# Tuning a nanobody against an ABM domain protein

The target is an ABM domain-containing protein from Bacteroidota, and the sequence here may be just one domain of it. The site combines a largely hydrophobic helical surface with nearby strands and loops, edged by charged residues.

Target sequence: MKSKYLYYGKLTAKLGYREELLSILLEASKMVSSAKGCQLYVLGKEENDLNSIYITEIWDSKSDHDDSLNIEEVRNLIKKAMPILEKQPEKGKEIEILGGIGIE

Starting nanobody (VHH): QLQLQESGPGLVKPSETLSLTCTVSGGSLNTRNYAWSWIRQPPGKGLEWIGHIFNDGSTIYNPSLENRVTISVDTSKNQFSLKLSSVTAADTAVYYCARFTLPSLLSLSIDYRGQGTLVTVSS

Nothing here comes from an experiment: both the structures and the effects on binding are computed. Numbering is sequential along each chain and follows no antibody scheme.

At the start, the binder's CDR3 lays L105, L106 and L108 against the target's helices, while its S104 hydrogen bonds to target E57. In CDR2, F54, D56, S58 and I60 surround target R75. Each mutant is built from and compared with the working design, meaning the best one so far.

## Mutant 1

With L108->I and S109->H in CDR3, predicted affinity is essentially unchanged. Isoleucine keeps the contact with target I78 and adds M82, while histidine rests against target K91 as serine does. Elsewhere, binder F54 leaves target I71, and binder S104 loses a backbone hydrogen bond to target H65. Gains and losses may cancel, and neither change is kept.

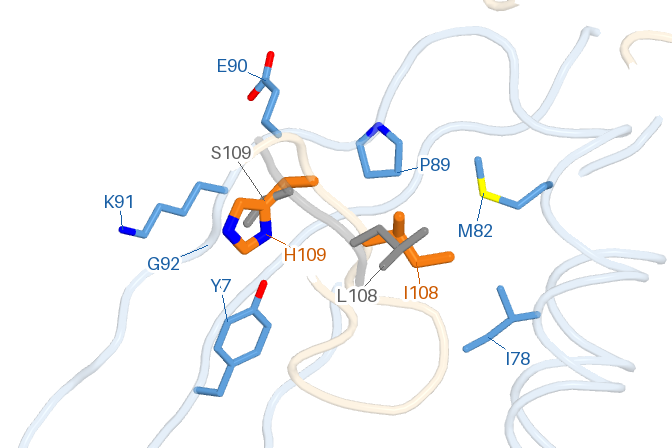
L108->I and S109->H near target I78, M82 and K91, with old side chains gray, new ones orange and target residues blue. Here and below, any dashes link polar atoms that lie close in one sampled model; the text goes by what most predictions agree on, which may be fewer bonds.

## Mutant 2

Combining N55->H in CDR2 with S109->Y is expected to enhance affinity greatly. Position 55 goes from grazing target I71 to lying against E72, and the tyrosine covers target E90 as well as K91.

The pose also shifts. Binder N33 gains hydrogen bonds to target L69, I71 and E72, although CDR3 loses packing against target Y7. Better contact on two sides of the site is a plausible reason, but this pair alone cannot divide the credit. Both changes enter the working design.

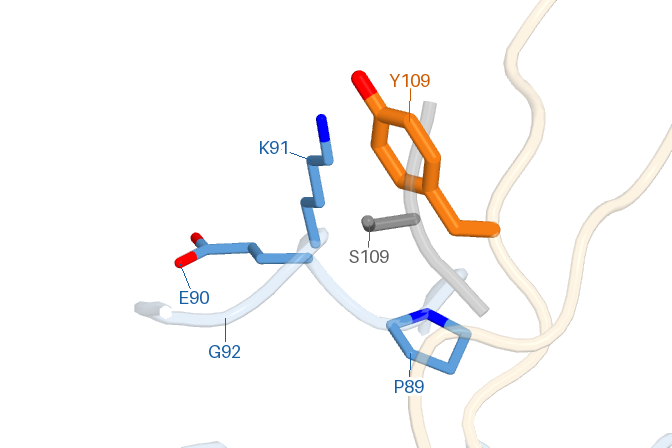
S109->Y beside target P89, E90, K91 and G92.

## Mutant 3

The mutant carrying F54->H and Y109->N is predicted to bind far more weakly. In the working design, F54 touches target I71, E72 and R75, and Y109 touches target E90 and K91. Replacing both large rings may remove too much packing, but the mutant cannot be placed reliably, so its contacts are unknown. It is set aside.

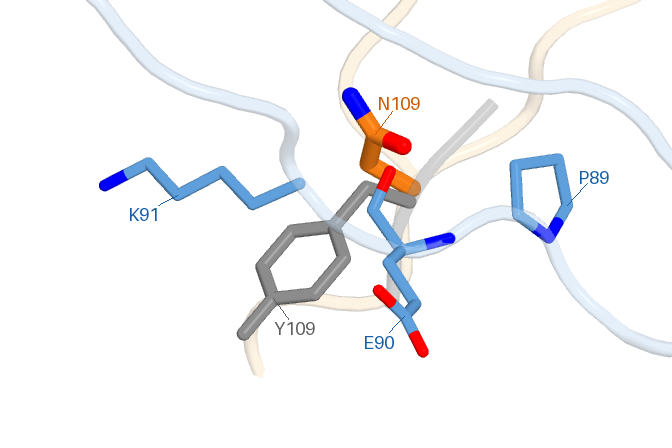
Y109->N near target P89, E90 and K91, with the mutant overlaid on the working design's pose.

## Mutant 4

After N33->Q in CDR1, predicted affinity falls. Asparagine hydrogen bonds to the backbone of target L69 and I71, and through its own backbone to target E72. Glutamine only brushes I71. The amide is the same, so the extra methylene probably carries it out of position. N33 stays.

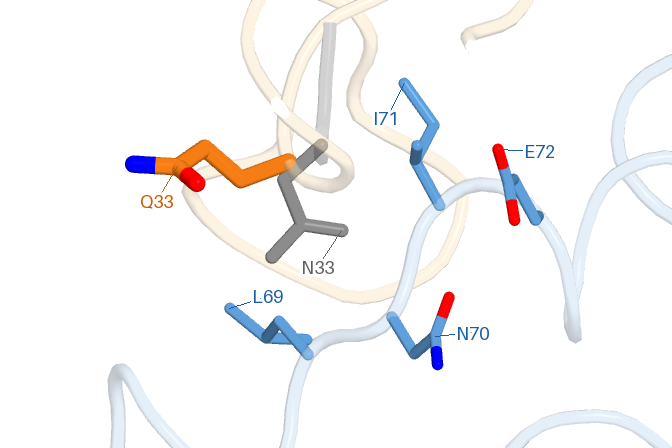
N33->Q beside target L69, N70, I71 and E72.

## Mutant 5

Together, I60->D and S107->F are predicted to be very damaging. Aspartate exchanges isoleucine's packing against target R75, I78 and K79 for a salt bridge to R75. Phenylalanine spreads over target Y7, G9, K10, L11 and I55, where serine makes little contact.

Binder N33 also loses its hydrogen bonds. The new contacts apparently fail to cover the losses, though either change could be responsible. Both are dropped.

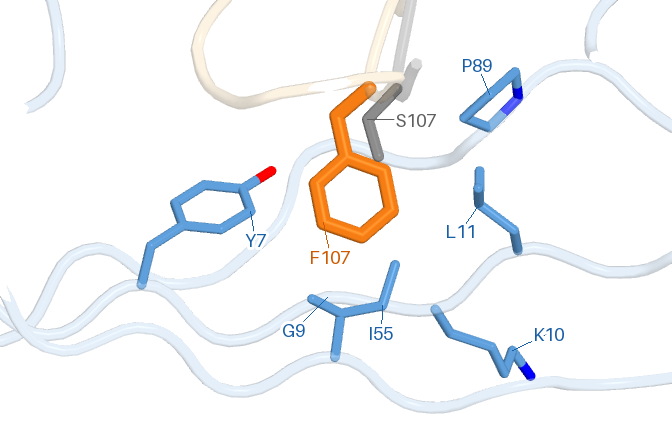
S107->F among target Y7, G9, K10, L11 and I55.

## Mutant 6

The reversion Y109->S is expected to reduce affinity sharply. Serine still touches target E90 and K91, but the pose moves and binder N33 loses its hydrogen bonds to target L69, I71 and E72.

Because binder H55 is still present, this isolates the tyrosine as an important part of mutant 2. Its broad ring may steady the whole binder in a way that serine cannot. Y109 is retained.

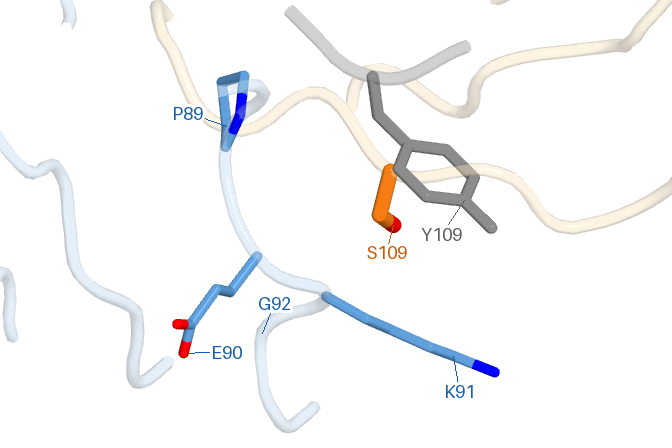
Y109->S next to target P89, E90, K91 and G92.

## Mutant 7

With I60->Q alone, predicted affinity decreases steeply. Glutamine touches target R75 and hydrogen bonds to its backbone, but gives up I78 and K79. The hydrogen bonds of binder N33 disappear again.

A branched hydrocarbon suits a surface made of isoleucine and the aliphatic stems of arginine and lysine, and a hydrogen bond seems a poor substitute for that fit. The working design keeps I60.

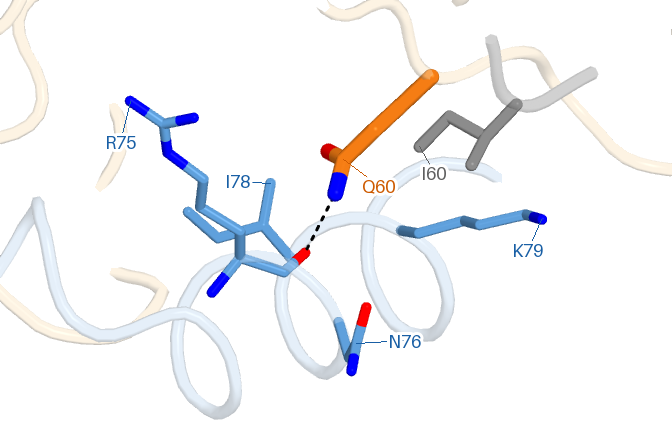
I60->Q against target R75, N76, I78 and K79.

## Mutant 8

The CDR3 change L106->I is predicted to be advantageous. Leucine contacts target I24, L25, A28, V74, L77 and I78, and isoleucine keeps these except for A28 and V74. Nearby, binder P103 regains target Y7.

The contacts do not clearly explain the gain, though branching closer to the backbone might favor a better loop shape. I106 is carried forward.

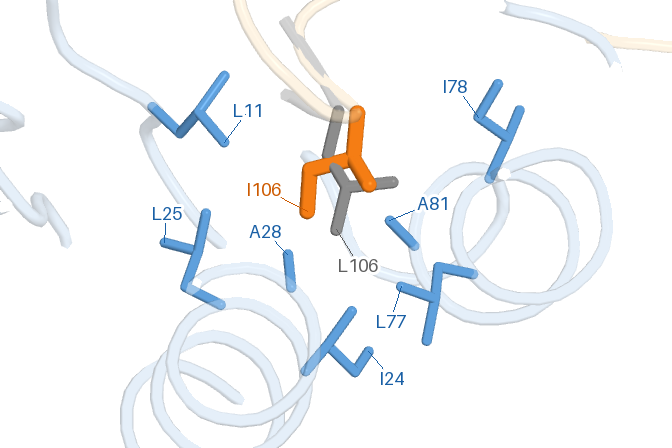
L106->I among target I24, L25, A28, L77 and I78.

## Mutant 9

Pairing N33->V with H52->Y makes predicted affinity fall a long way. Valine has no polar group to take over asparagine's bonds to the backbone of target L69 and I71. Tyrosine makes fuller contact with target M82 than histidine does.

Binder H55 also loses a hydrogen bond to target E72, and binder E66 a salt bridge to target K79. A cost at position 33 would agree with mutant 4, but the tyrosine may contribute too. Neither is adopted.

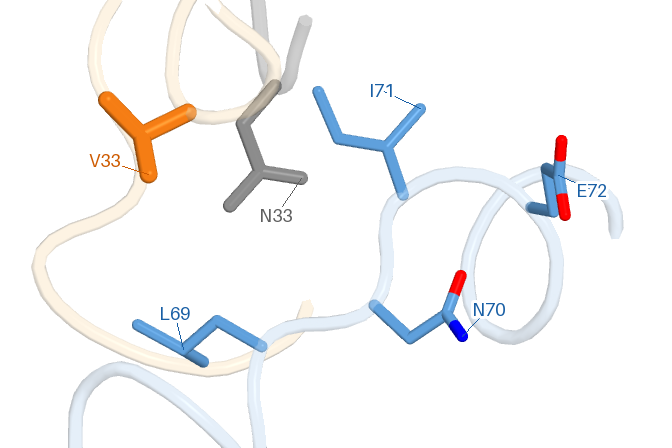
N33->V alongside target L69, N70, I71 and E72.

## Mutant 10

With I60->D and L105->Y, the nanobody is predicted to bind much more weakly. Aspartate forms a salt bridge with target R75 but loses I78. Tyrosine keeps target A28, V32 and V74, trades L69 for M31, and hydrogen bonds to E73 and the backbone of S68.

Meanwhile, the salt bridges from binder D56 to target R75 and from binder E66 to target K79 break. Mutant 7 makes the loss of I60 a likely cause, leaving the tyrosine's own effect unresolved. Both changes are discarded.

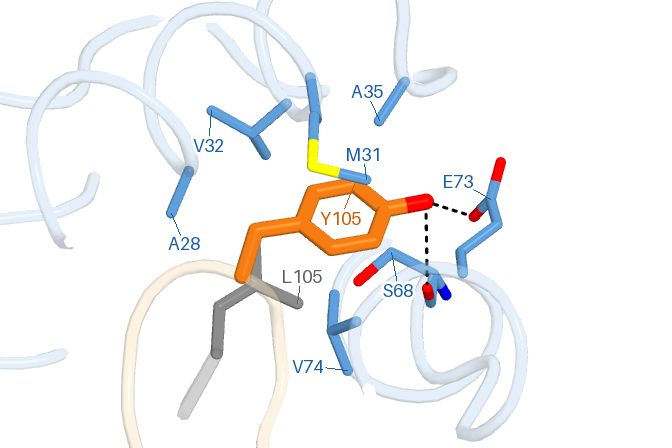
L105->Y near target A28, M31, V32, S68, E73 and V74.

## Mutant 11

When T101->R and P103->I are made together in CDR3, predicted affinity rises. Threonine has no consistent partner, whereas arginine forms a salt bridge with target E94, despite sitting near the positive K62 and K91. Isoleucine preserves proline's contact with target Y7 and the backbone hydrogen bond to H65, and also reaches E94.

CDR1 contacts change too: binder R32 pairs with target D67, and binder N33 switches from the backbone of target L69 and I71 to that of D66. Engaging E94 may explain the gain, though neither change is isolated. Both join the working design.

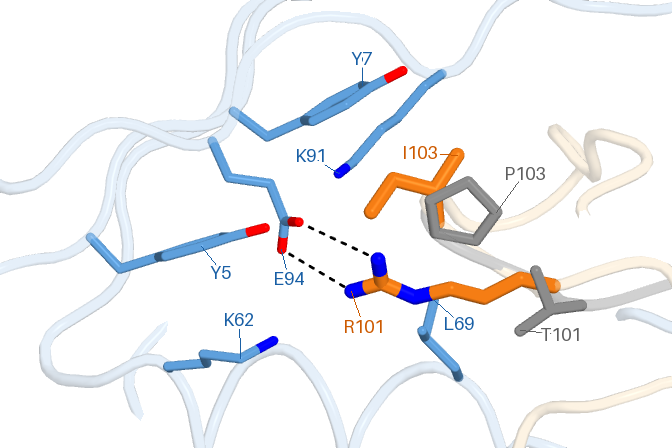
T101->R and P103->I near target Y7, K62, K91 and E94.

## Mutant 12

F54->E plus I60->Y is expected to reduce affinity severely. Glutamate replaces the ring's packing against target R75 with a salt bridge. Tyrosine touches target R75 and N76 but misses I78 and K79, and binder I106 loses target I24.

Since binder D56 already pairs with R75 in the working design, another acid may offer little in return for the lost packing. F54 and I60 remain.

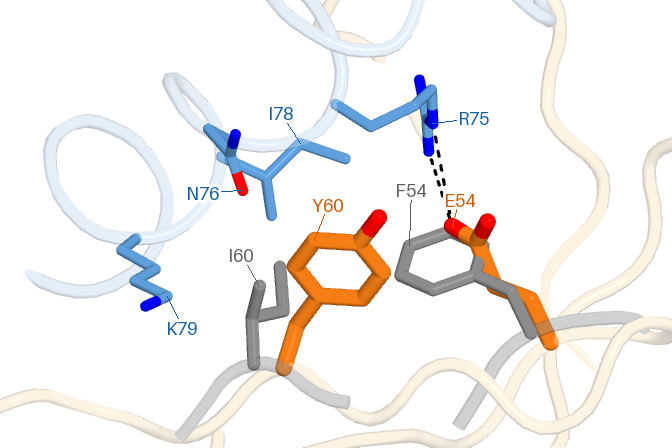
F54->E and I60->Y beside target R75, N76, I78 and K79.

## Mutant 13

L102->I is predicted to be tolerated, with no clear gain or loss. Either isomer lies against target L69 and the other contacts hold, suggesting that branching matters little here. The working design keeps leucine.

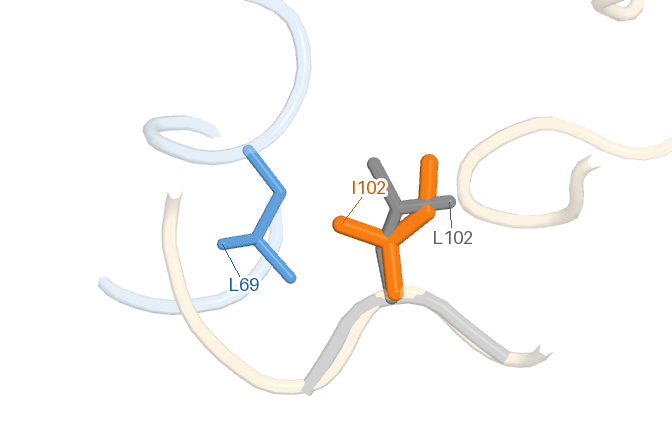
L102->I next to target L69.

## Mutant 14

For S107->G with I110->M, predicted affinity decreases. Glycine loses most of serine's contact with target L11, while methionine meets target Q88 just as isoleucine does.

Some contacts appear elsewhere, but binder W49 loses target K79 and P83, and binder P63 also leaves K79. A more flexible CDR3 or poorer framework seating could be the cause. Neither change is kept.

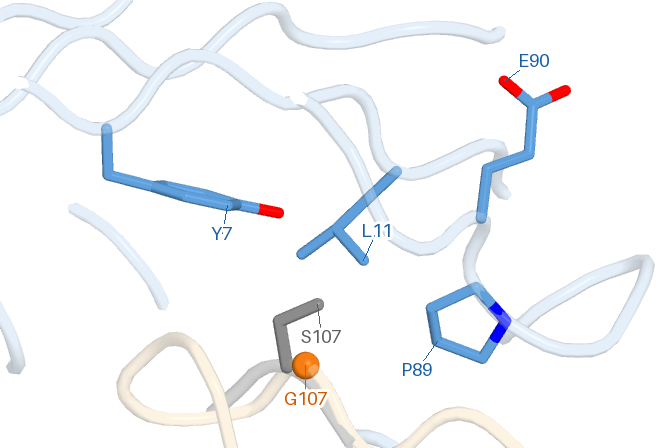
S107->G near target Y7, L11, P89 and E90.

## Mutant 15

The R101->Y mutant is predicted to bind more weakly. Tyrosine removes the positive charge near target K62 and K91, but it forfeits the E94 salt bridge and only skims K62 and D66. Binder I106 also loses target I24. The salt bridge appears to be worth more than the nearby repulsion costs, so R101 stays.

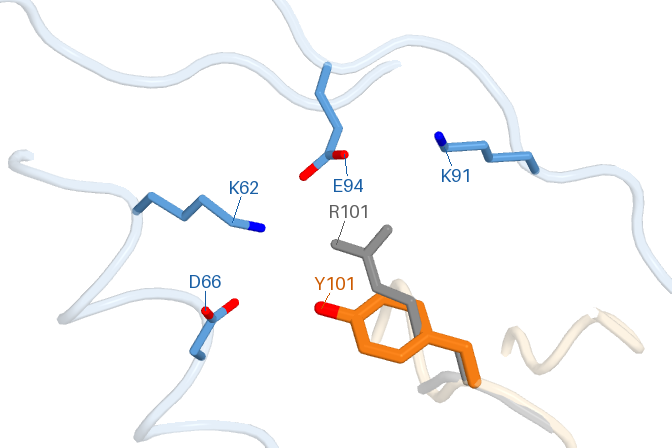
R101->Y among target K62, D66, K91 and E94.

## Mutant 16

Making F54->W alongside Y109->E is predicted to be highly damaging. Tryptophan keeps phenylalanine's contact with target R75 and extends to I78. Glutamate still lies against target K91 but loses the tyrosine's contact with E90.

A few contacts form elsewhere, while binder N33 leaves target L69 and binder W49 leaves target K79 and P83. Losing the ring at 109 is a likely cause, in line with mutant 6, though the tryptophan's own effect is unknown. The working design keeps F54 and Y109.

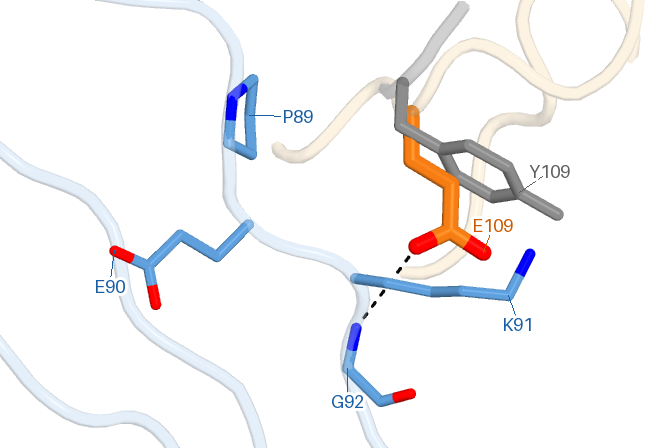
Y109->E beside target P89, E90, K91 and G92.

## The resulting design and what the target favors

The best design overall is mutant 11, which carries N55->H, T101->R, P103->I, L106->I and S109->Y. It is predicted to bind far more tightly than the starting nanobody, and its interface is modelled with confidence.

Final sequence: QLQLQESGPGLVKPSETLSLTCTVSGGSLNTRNYAWSWIRQPPGKGLEWIGHIFHDGSTIYNPSLENRVTISVDTSKNQFSLKLSSVTAADTAVYYCARFRLISLISLYIDYRGQGTLVTVSS

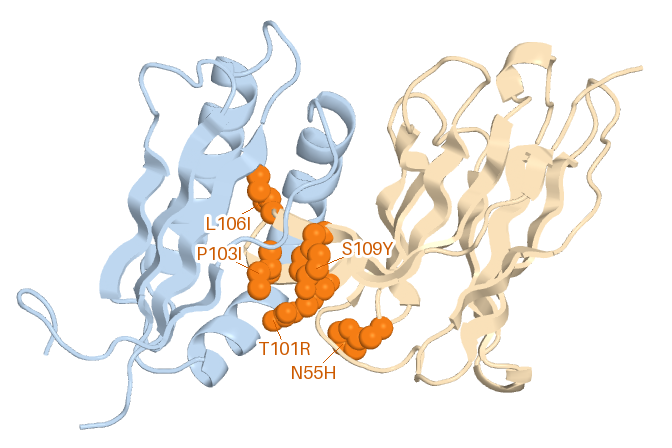
The final complex, with the target pale blue, the binder pale orange and side chains that differ from the start as orange spheres.

The predictions favor a hydrophobic CDR3 core, with L105, I106 and L108 against the target's helices and isoleucine preferred to leucine at 106. Around that core, they favor tyrosine at 109 over target E90 and K91, and arginine at 101 reaching target E94. Binder H55 and I103 belong to favorable pairs, but their separate contributions are unknown.

Outside CDR3, the preferred binder has a short amide at 33 to bond with the target backbone and a branched hydrophobic residue at 60 covering target R75, I78 and K79. It also retains F54 and D56 against R75, although F54 is only ever replaced alongside another change.

The predictions argue against shrinking position 109, lengthening 33, removing the charge at 101, or trading the packing at 60 for a polar contact. Judge each change across the whole modelled interface, since a new local contact often comes with losses elsewhere.